The site on this KANL3/Tex30 alpha/beta hydrolase-like domain-containing protein from Glycine subgen. Soja posed a problem of mixed chemistry. Alanines, valines and phenylalanines lay along a helix among polar and charged residues, so a binder had to cover nonpolar surface without burying polar groups unpaired. All structures and effects described here came from computation, and none was measured experimentally.

Target sequence: MVACMKDINVSAVVCLGYPLKGINGAVRDETLLQLTVPTKFVQGSKDALCPLEKLEATRKKMKVPNELHVIDGGDHSFKIGKKHLQANNSTQDEAEDVAVQAIAAFFFRSLEG

Starting antibody Fv: VH: QVQLVQSGAEVKKPGSSVKVSCKASGGTLRVYVISWVRQAPGQGLEWMGWIGQDFGGPNYAQKFQGRVIITADESSNTAYMELNSLKSEDTAVYYCAKLSLRLRDGGGGIYPPGLDIWGQGTMVTVSS VL: DIVLTQTPLSLPVSLGDQASISCRSSQSLVDSNGDTSLHWYLQKPGQSPKLLIYKVSDRASGVPDRFSGSGSGTDFTLKISRVEAEDLGVYFCSQSDSILRTTFGAGTKLELK

Modelled complex:
């Protein structure tokens, strides 16, 4: 997923649940490696389409500043199981709000640049 | 639900310093912007500065530059405001307040929707 | 630095009256995205301020529809269609810029005649 901070230029990118595993389970990082702007990932820790270990490997190869926000217990739709929420004394809405604020902070820093 | 709880009232002498705490619960301080706002008795609101670990702060109002230090401690989920070289004019209620930036529809940026959660205030009295 | 000028500074009313409070900015508050970060707060006696209206006209959660905000550019108005006892207190307008610096108007005290 690609987001533009203003209509006239792409200043930064946020990737929400990037499906890093492609056909045959191969890593689909070609587009990510070509990015030329600061990039933020938001990823569920239980997202089977994007194992965090493989995402970390891709992030290290990227030539642009990049950062990651993990939704602890979140699947590919960022849904967190009730047991996990109870164990962490949290709610789905709180986890989503934290993720939104992390994205907002990333955009704020990127506009400052 | 995010809540901000501030430290208790303080009585200070001119020339000293005060450090007011603001503990957040129901949220992670790192992802928020915490502003400090003061109000002298019978007077209006005066913005002092903000801190947001992920936002690249602190940022201070020019009037307080050099006298105010705003910090945050992630491990205790607490923000602090320290005001140095106190004068009688610094007698006020000091508030912390949270700003949560909003994303624009259509992905075109962010906007500040105002200070939506306020601490209860901390009275600081500066007298001889 | 942006200055916000509120008028009147004191507004005596009877319960059930319509009330109107003005906030004028020393310069346009329209940002590069066309948004206006002009907000209104109510501070009831002995309480912290509470956000009432944000982005000129949007009511914060739980705010009754008798409160409305309007305006553009440099001139803004808060209206209360029927004043109730719980509406008494001091109203502040406020603005925040793109680096989150904030200014407040001096306040308008809404009080009984």
């Amino acid at each position: 997923m690609v987001a533009c901070m203003k209509d006239i230029n792409v200043s930064a990118v946020v990737c929400l649940g990037y499906p890093l595993k492609g056909i045959n389970g191969a890593v689909r990082d070609e587009t990510l490696l070509q990015l030329t702007v600061p990039t933020k990932f938001v990823q569920g820790s239980k997202d089977a389409l994007c194992p965090l270990e493989k995402l970390e490997a891709t992030r290290k190869k990227m030539k642009v500043p990049n950062e990651l926000h993990v939704i602890d217990g979140g699947d590919h739709s960022f849904k967190i199981g009730k047991k996990h929420l109870q164990a962490n004394n949290s709610t789905q809405d709180e986890a989503e709000d934290v993720a939104v604020q992390a994205i907002a902070a990333f955009f704020f820093r990127s506009l400052e640049g | 639900q995010v809540q901000l709880v501030q430290s208790g009232a303080e009585v200070k002498k001119p020339g000293s310093s005060v450090k007011v705490s603001c503990k957040a619960s129901g949220g992670t301080l790192r992802v928020y912007v915490i502003s400090w706002v003061r109000q002298a008795p019978g007077q209006g609101l005066e913005w002092m500065g903000w801190i947001g670990q992920d936002f690249g702060g602190p940022n201070y109002a020019q009037k307080f530059q050099g006298r105010v230090i705003i910090t945050a401690d992630e491990s205790s989920n607490t923000a602090y405001m320290e005001l140095n070289s106190l004068k009688s004019e610094d007698t006020a209620v000091y508030y912390c307040a949270k700003l949560s930036l909003r994303l624009r529809d259509g992905g075109g940026g962010i906007y500040p929707p105002g200070l939506d959660i306020w601490g209860q205030g901390t009275m600081v009295t500066v007298s001889s | 630095d942006i200055v916000l000028t509120q008028t009147p500074l004191s507004l005596p009313v009877s319960l059930g009256d319509q009330a109107s409070i003005s906030c004028r900015s020393s310069q346009s508050l329209v940002d590069s995205n066309g948004d206006t970060s002009l907000h209104w707060y109510l501070q009831k006696p002995g309480q912290s301020p509470k956000l009432l209206i944000y982005k000129v006209s949007d009511r914060a959660s739980g705010v009754p529809d008798r409160f409305s905000g309007s305006g553009s550019g440099t001139d803004f108005t808060l209206k209360i269609s029927r004043v109730e006892a719980e509406d008494l207190g001091v109203y502040f307008c406020s603005q925040s810029d793109s680096i989150l610096r904030t200014t407040f108007g001096a306040g308008t005290k809404l009080e009984l005649k």

Antibody residues carry H: or L: for the heavy or light chain and are numbered sequentially along each, while target residues have no prefix. Each candidate was built from and compared with the parent sequence, the best design up to that point. Initially, the heavy-chain CDRs met the helix from Asp97 to Arg109, with H:Trp50, H:Phe55, H:Ile110 and L:Leu100 gathered around Phe108.

The first candidate was H:Y32N + L:S32M. H:Tyr32 had hydrogen-bonded to Asp97 and rested against Gln101, whereas L:Ser32 had no stable contact. The calculation disfavored the pair and yielded no reliable binding mode. The shorter asparagine may have lost the tyrosine's reach in this parent, although neither mutation was tested alone.

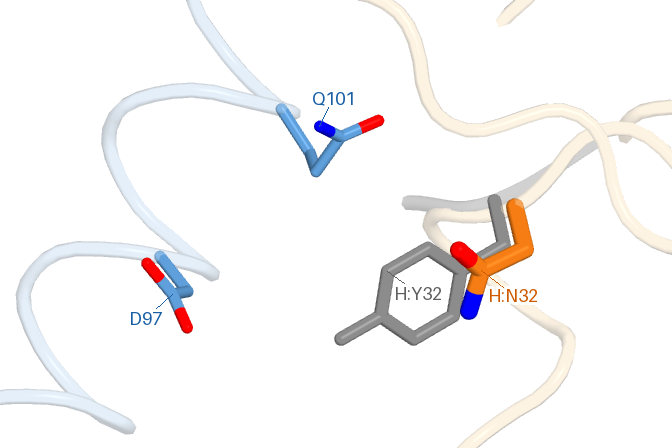
H:Y32N is shown with Asp97 and Gln101, with the old side chain gray, the new one orange and target residues blue, as in all close-ups. Here and below, any dashes link polar atoms that lie close in one sampled model; the text counts only contacts that most of the models share.

In H:G27R + H:L101F, the glycine had made no lasting contact, while the CDR-H3 leucine had touched Ala104 and formed a backbone hydrogen bond with Gln101. These mutations were expected to enhance affinity and entered the parent sequence. H:Phe101 kept both interactions and also packed against Gln101, and H:Thr28 gained Val98, although H:Leu103 and H:Ile110 lost some packing. H:Arg27 did not engage the target. A broad ring lying over the small alanine was a plausible, but not isolated, source of the gain.

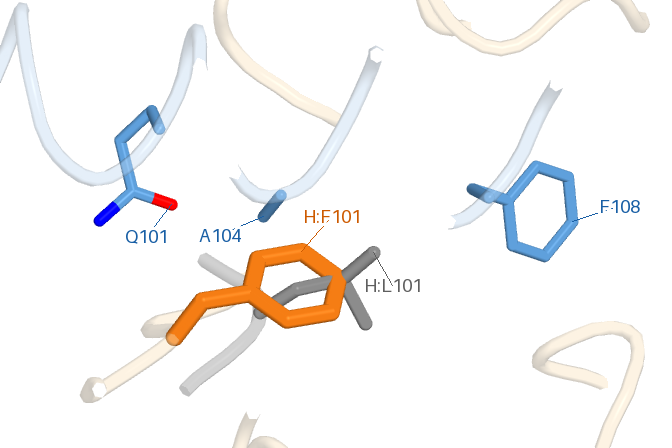
H:L101F is shown with Gln101, Ala104 and Phe108.

H:F55R + L:S98H + L:L100F altered the surroundings of Phe108. H:Phe55 had covered Ala104, Ala105 and Phe108, L:Leu100 had packed against Phe108, and L:Ser98 had grazed it. The combination was predicted to be severely damaging, and no dependable complex emerged. Placing a charge on this nonpolar patch was a likely cost, perhaps compounded by crowding from the new rings.

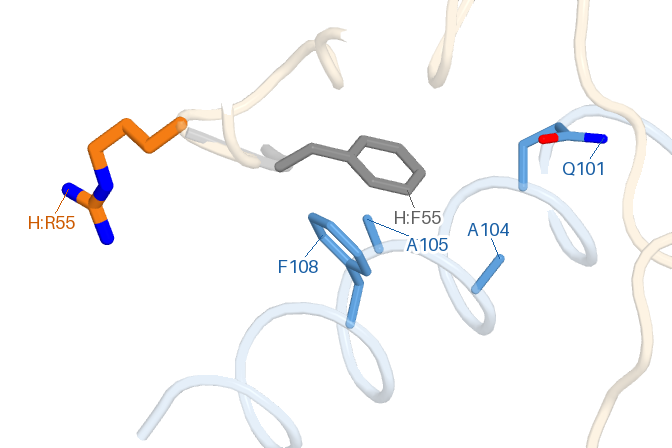
H:F55R is shown with Gln101, Ala104, Ala105 and Phe108.

Next came H:D54I + H:F101K, replacing an aspartate that had a backbone hydrogen bond with Arg109 and the ring that lay over Gln101 and Ala104. The modelled interaction got much weaker, leaving the antibody's placement uncertain. Lysine probably suited the surface around Ala104 poorly, since burying its charge would be costly, but the isoleucine may have contributed.

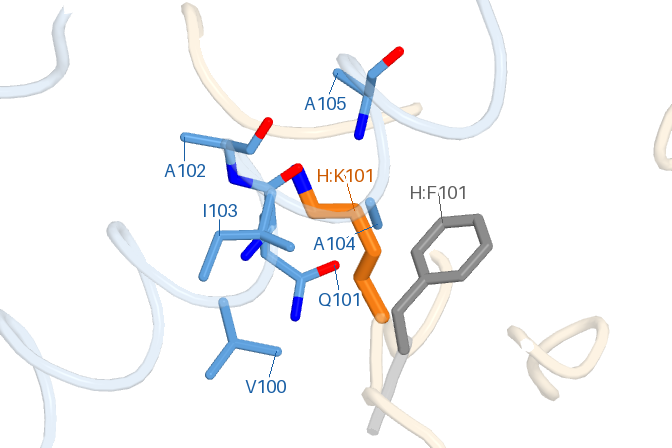
H:F101K, laid onto the parent's pose, is shown with the target stretch from Val100 to Ala105.

H:G109M + L:L100W enlarged a CDR-H3 glycine that had brushed Met5 and the leucine against Phe108. This candidate was predicted to diminish binding sharply and could not be positioned with confidence. Either the glycine's flexibility or the leucine's compact fit may have been needed.

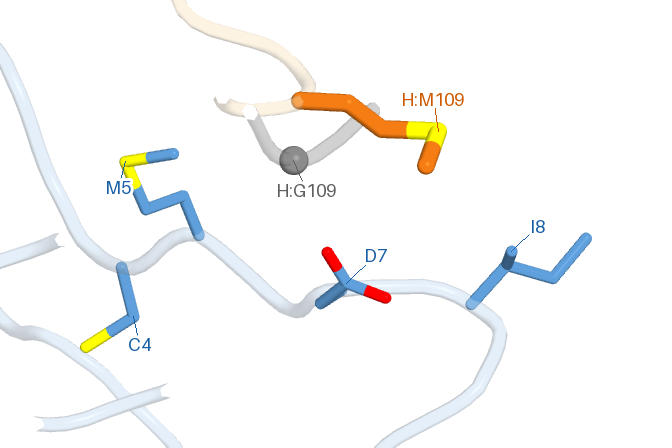
H:G109M is shown with Cys4, Met5, Asp7 and Ile8.

H:G107L + H:G108L + L:S32H + L:N33Y changed residues near the target's N-terminal loop. The glycines had lightly touched Cys4 and Lys6, respectively, L:Asn33 had skimmed Asp7, and L:Ser32 had no steady partner. The set was expected to reduce affinity. Even so, L:Tyr33 hydrogen-bonded to Asp7 and Asn9 and packed against Asp7 and Ile8, L:His32 bonded to Asn9, H:Leu107 met Met5, and H:Arg27 formed a salt bridge with Glu94. Helix contacts at Val98, Gln101 and Ile103 were lost, suggesting that the loop had been gained at the helix's expense.

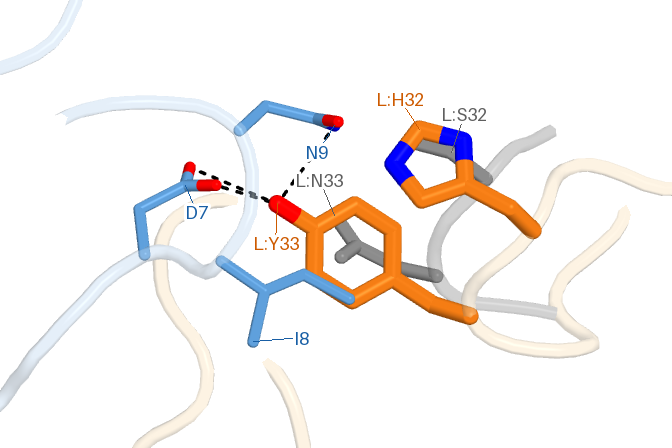
L:N33Y and L:S32H are shown with Asp7, Ile8 and Asn9, with the old binder laid onto the new pose.

In H:Y32F + H:R104K + L:N33Q + L:S98Y, the tyrosine had rested on Gln101 and the arginine had been free of the target, while L:Asn33 and L:Ser98 had only marginal contact with Asp7 and Phe108, respectively. The calculation disfavored this candidate. H:Phe32 left Gln101, H:Thr28 left Val98, and the new light-chain residues remained at the fringe. Apparently nothing compensated for the lost packing.

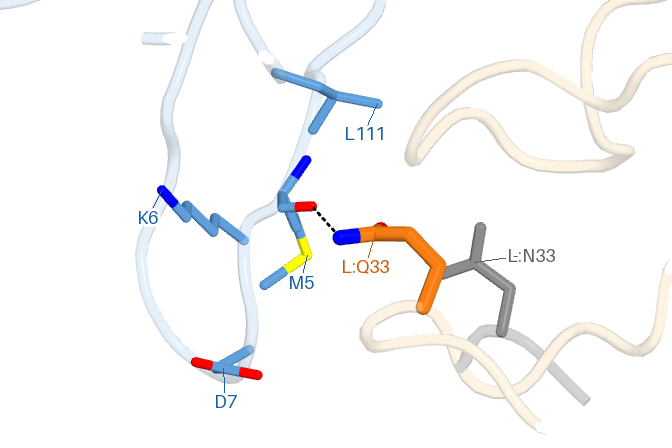
L:N33Q is shown with Met5, Lys6, Asp7 and Leu111.

H:V31W + H:Y32H + H:S100I + H:R104D followed. H:Val31 had packed against Val98, Gln101 and Ala102; Gln101 had also been met by H:Tyr32 and, faintly, H:Ser100; H:Arg104 had no partner. The mutations were predicted to be tolerated, with little net change, and were not retained. H:Trp31 reached His69 but gave up Gln101, which H:His32 still touched. The larger side chain seemed to redistribute contact without improving it.

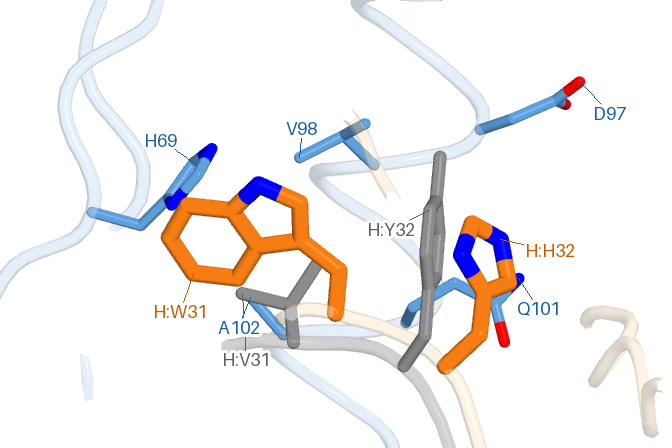
H:V31W and H:Y32H are shown with His69, Asp97, Val98, Gln101 and Ala102.

H:Y32S + H:D54L + H:G107R replaced the tyrosine on Gln101, the aspartate bonded to Arg109 and the glycine near Cys4. Predicted binding was essentially unchanged, so the parent sequence stood. H:Leu54 kept the backbone hydrogen bond and added packing on Ala105, perhaps offsetting the disengagement of H:Ser32 and other small losses along the helix. A negative charge at H:54 therefore appeared dispensable.

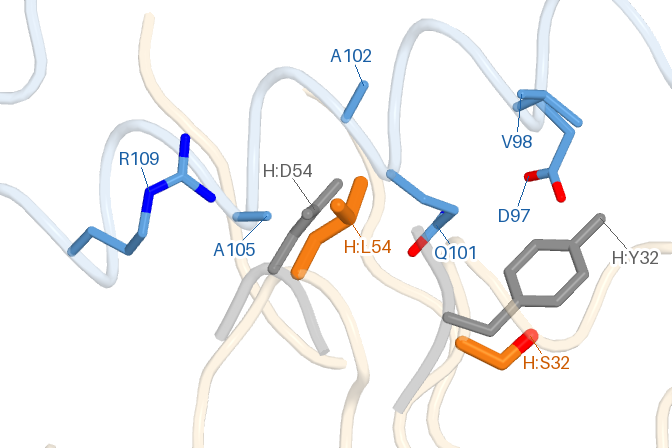
H:D54L and H:Y32S are shown with Asp97, Val98, Gln101, Ala102, Ala105 and Arg109.

H:P58A + H:Y111L + L:N33H changed heavy-chain residues with no persistent contact and the asparagine at the edge of Asp7. The modelled interaction got stronger, and this became the parent sequence. L:His33 hydrogen-bonded to Asp7 and packed against Ile8 and Asn9. H:Arg27 now paired with Glu94 and Ser90, and H:Ile110 reached Ile103, although H:Thr28 and H:Val31 lost packing. A polar ring plausibly suited the loop's adjacent acidic and nonpolar groups, but indirect effects of the heavy-chain mutations could not be excluded.

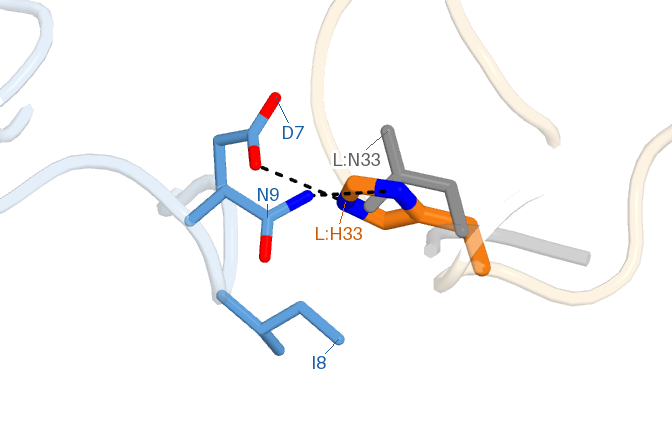
L:N33H is shown with Asp7, Ile8 and Asn9, with the old binder laid onto the new pose.

H:R27G + H:Y32S + L:H33N + L:S98L removed the arginine that engaged Ser90, Glu94 and Val98, the tyrosine on Gln101, the histidine on the loop, and a serine near Phe108 and Leu111. A large reduction in affinity was expected. The antibody shifted, and none of the replacements held a steady contact. Releasing the helix and the loop together probably explained the size of the effect.

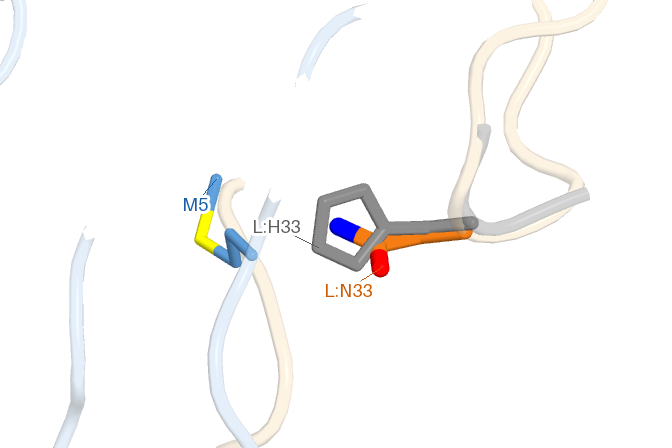
L:H33N is shown with Met5, with the old binder laid onto the new pose.

H:F101T + L:H33V put small, branched residues in place of the rings that had contacted Gln101 and Ala104 on the helix and Asp7, Ile8 and Asn9 on the loop. The calculation strongly disfavored the pair and found no convincing arrangement. Threonine would cover less surface, and valine's side chain could not hydrogen-bond to Asp7, so either might have been responsible.

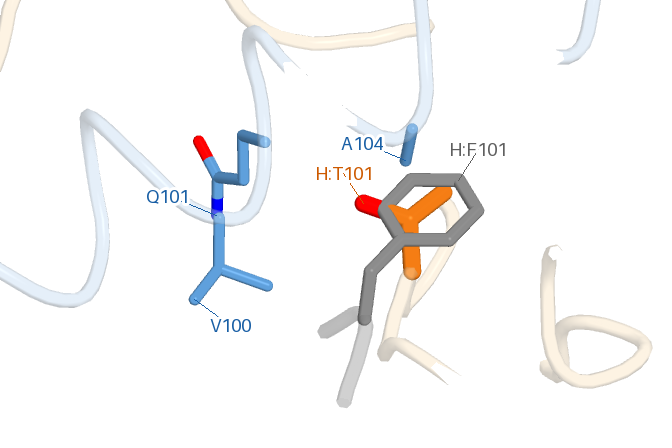
H:F101T is shown with Val100, Gln101 and Ala104.

In H:D54E + H:G109K + L:S32Q + L:L100F, the aspartate had bonded to Arg109, the glycine had skirted Met5, Lys6, Asp7 and Phe107, the serine had hydrogen-bonded to Asn9, and the leucine had lain against Phe108. The candidate was predicted to diminish binding. H:Glu54 added a salt bridge to Arg109, but H:Lys109 and L:Phe100 made no stable contact, and the hydrogen bonds from L:32 to Asn9 and L:His33 to Asp7 disappeared. L:Ile99 took up packing on Phe108. The new ion pair apparently did not repay the disturbance elsewhere.

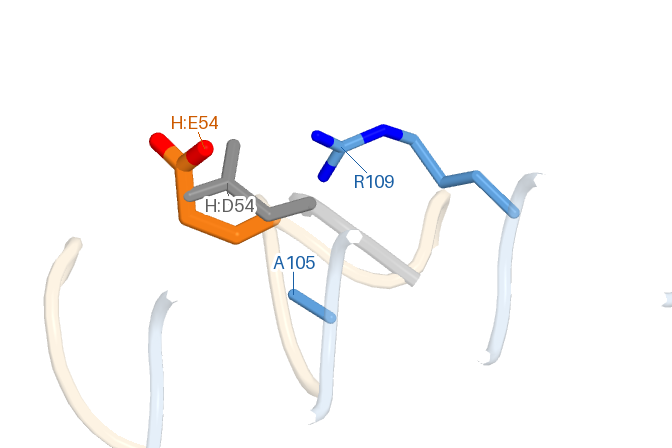
H:D54E is shown with Ala105 and Arg109.

H:G26W + H:Y32N + L:S32M + L:I99L replaced a noncontacting glycine, the tyrosine on Gln101, the serine bonded to Asn9 and an isoleucine by then only grazing Phe108. The set was predicted to be advantageous and was carried forward. L:Met32 packed against Asn9 and formed a backbone hydrogen bond with it, while H:Thr28 and H:Val31 recovered their helix packing. H:Trp26, H:Asn32 and L:Leu99 touched the target only lightly, and H:Arg27 lost its polar contacts. Because H:Y32N + L:S32M had been disfavored in the starting design, their effect seemed to depend on context, possibly on L:His33 already holding the loop.

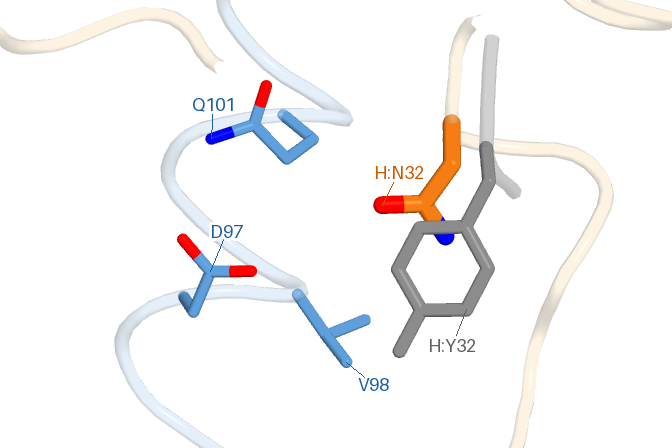
H:Y32N is shown with Asp97, Val98 and Gln101.

H:T28Y + H:V31I + L:S98F enlarged the threonine on Val98, the valine spanning Val98, Gln101 and Ala102, and the serine beside Phe108. The modelled interaction became far weaker. H:Tyr28 kept Val98, H:Ile31 lost only Ala102, and L:Phe98 remained peripheral. These modest contact changes did not explain so large a decline.

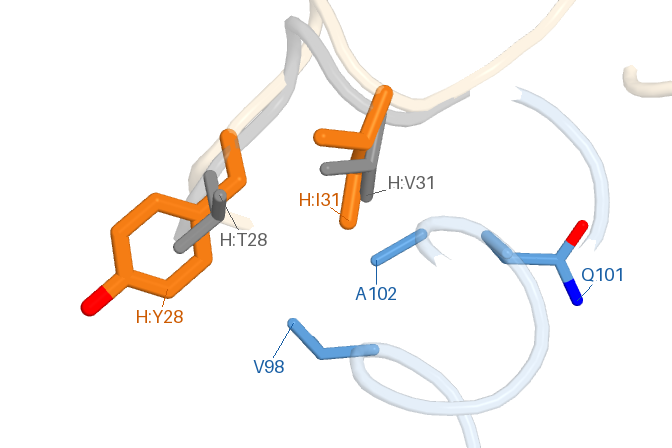
H:V31I and H:T28Y are shown with Val98, Gln101 and Ala102.

The best design overall therefore carried H:G26W + H:G27R + H:Y32N + H:P58A + H:L101F + H:Y111L + L:S32M + L:N33H + L:I99L. It was favored far above the starting antibody by the calculation, and its interface was predicted with confidence.

Final sequence: VH: QVQLVQSGAEVKKPGSSVKVSCKASWRTLRVNVISWVRQAPGQGLEWMGWIGQDFGGANYAQKFQGRVIITADESSNTAYMELNSLKSEDTAVYYCAKLSFRLRDGGGGILPPGLDIWGQGTMVTVSS VL: DIVLTQTPLSLPVSLGDQASISCRSSQSLVDMHGDTSLHWYLQKPGQSPKLLIYKVSDRASGVPDRFSGSGSGTDFTLKISRVEAEDLGVYFCSQSDSLLRTTFGAGTKLELK

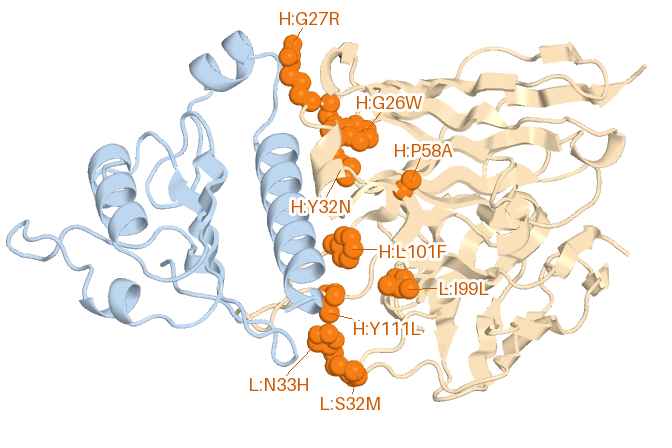
The whole final complex is shown with the target pale blue, the binder pale orange and side chains that differ from the start as orange spheres.

The predictions favored a binder that held both the helix and the N-terminal loop. On the helix, this meant aromatic rings at H:101 over Gln101 and Ala104 and at H:50 and H:55 around Phe108, with leucine at L:100. Aliphatic H:Leu103 and H:Ile110 covered Val100, Ile103, Ala104 and Phe107, compact H:Thr28 and H:Val31 met Val98, and H:Lys98 paired with Asp97. On the loop, the favored arrangement had histidine at L:33 for Asp7 and Ile8, methionine at L:32 for Asn9, and glycine at H:109, bonded backbone to backbone with Lys6. H:32 and H:54 accepted varied side chains in some contexts. Although mutations were always assessed in combination, the predictions argued against charge at H:55 or H:101, a small residue at H:101, aromatic bulk at L:98 or L:100, large side chains at H:109, and new polar contacts that came at the cost of existing packing.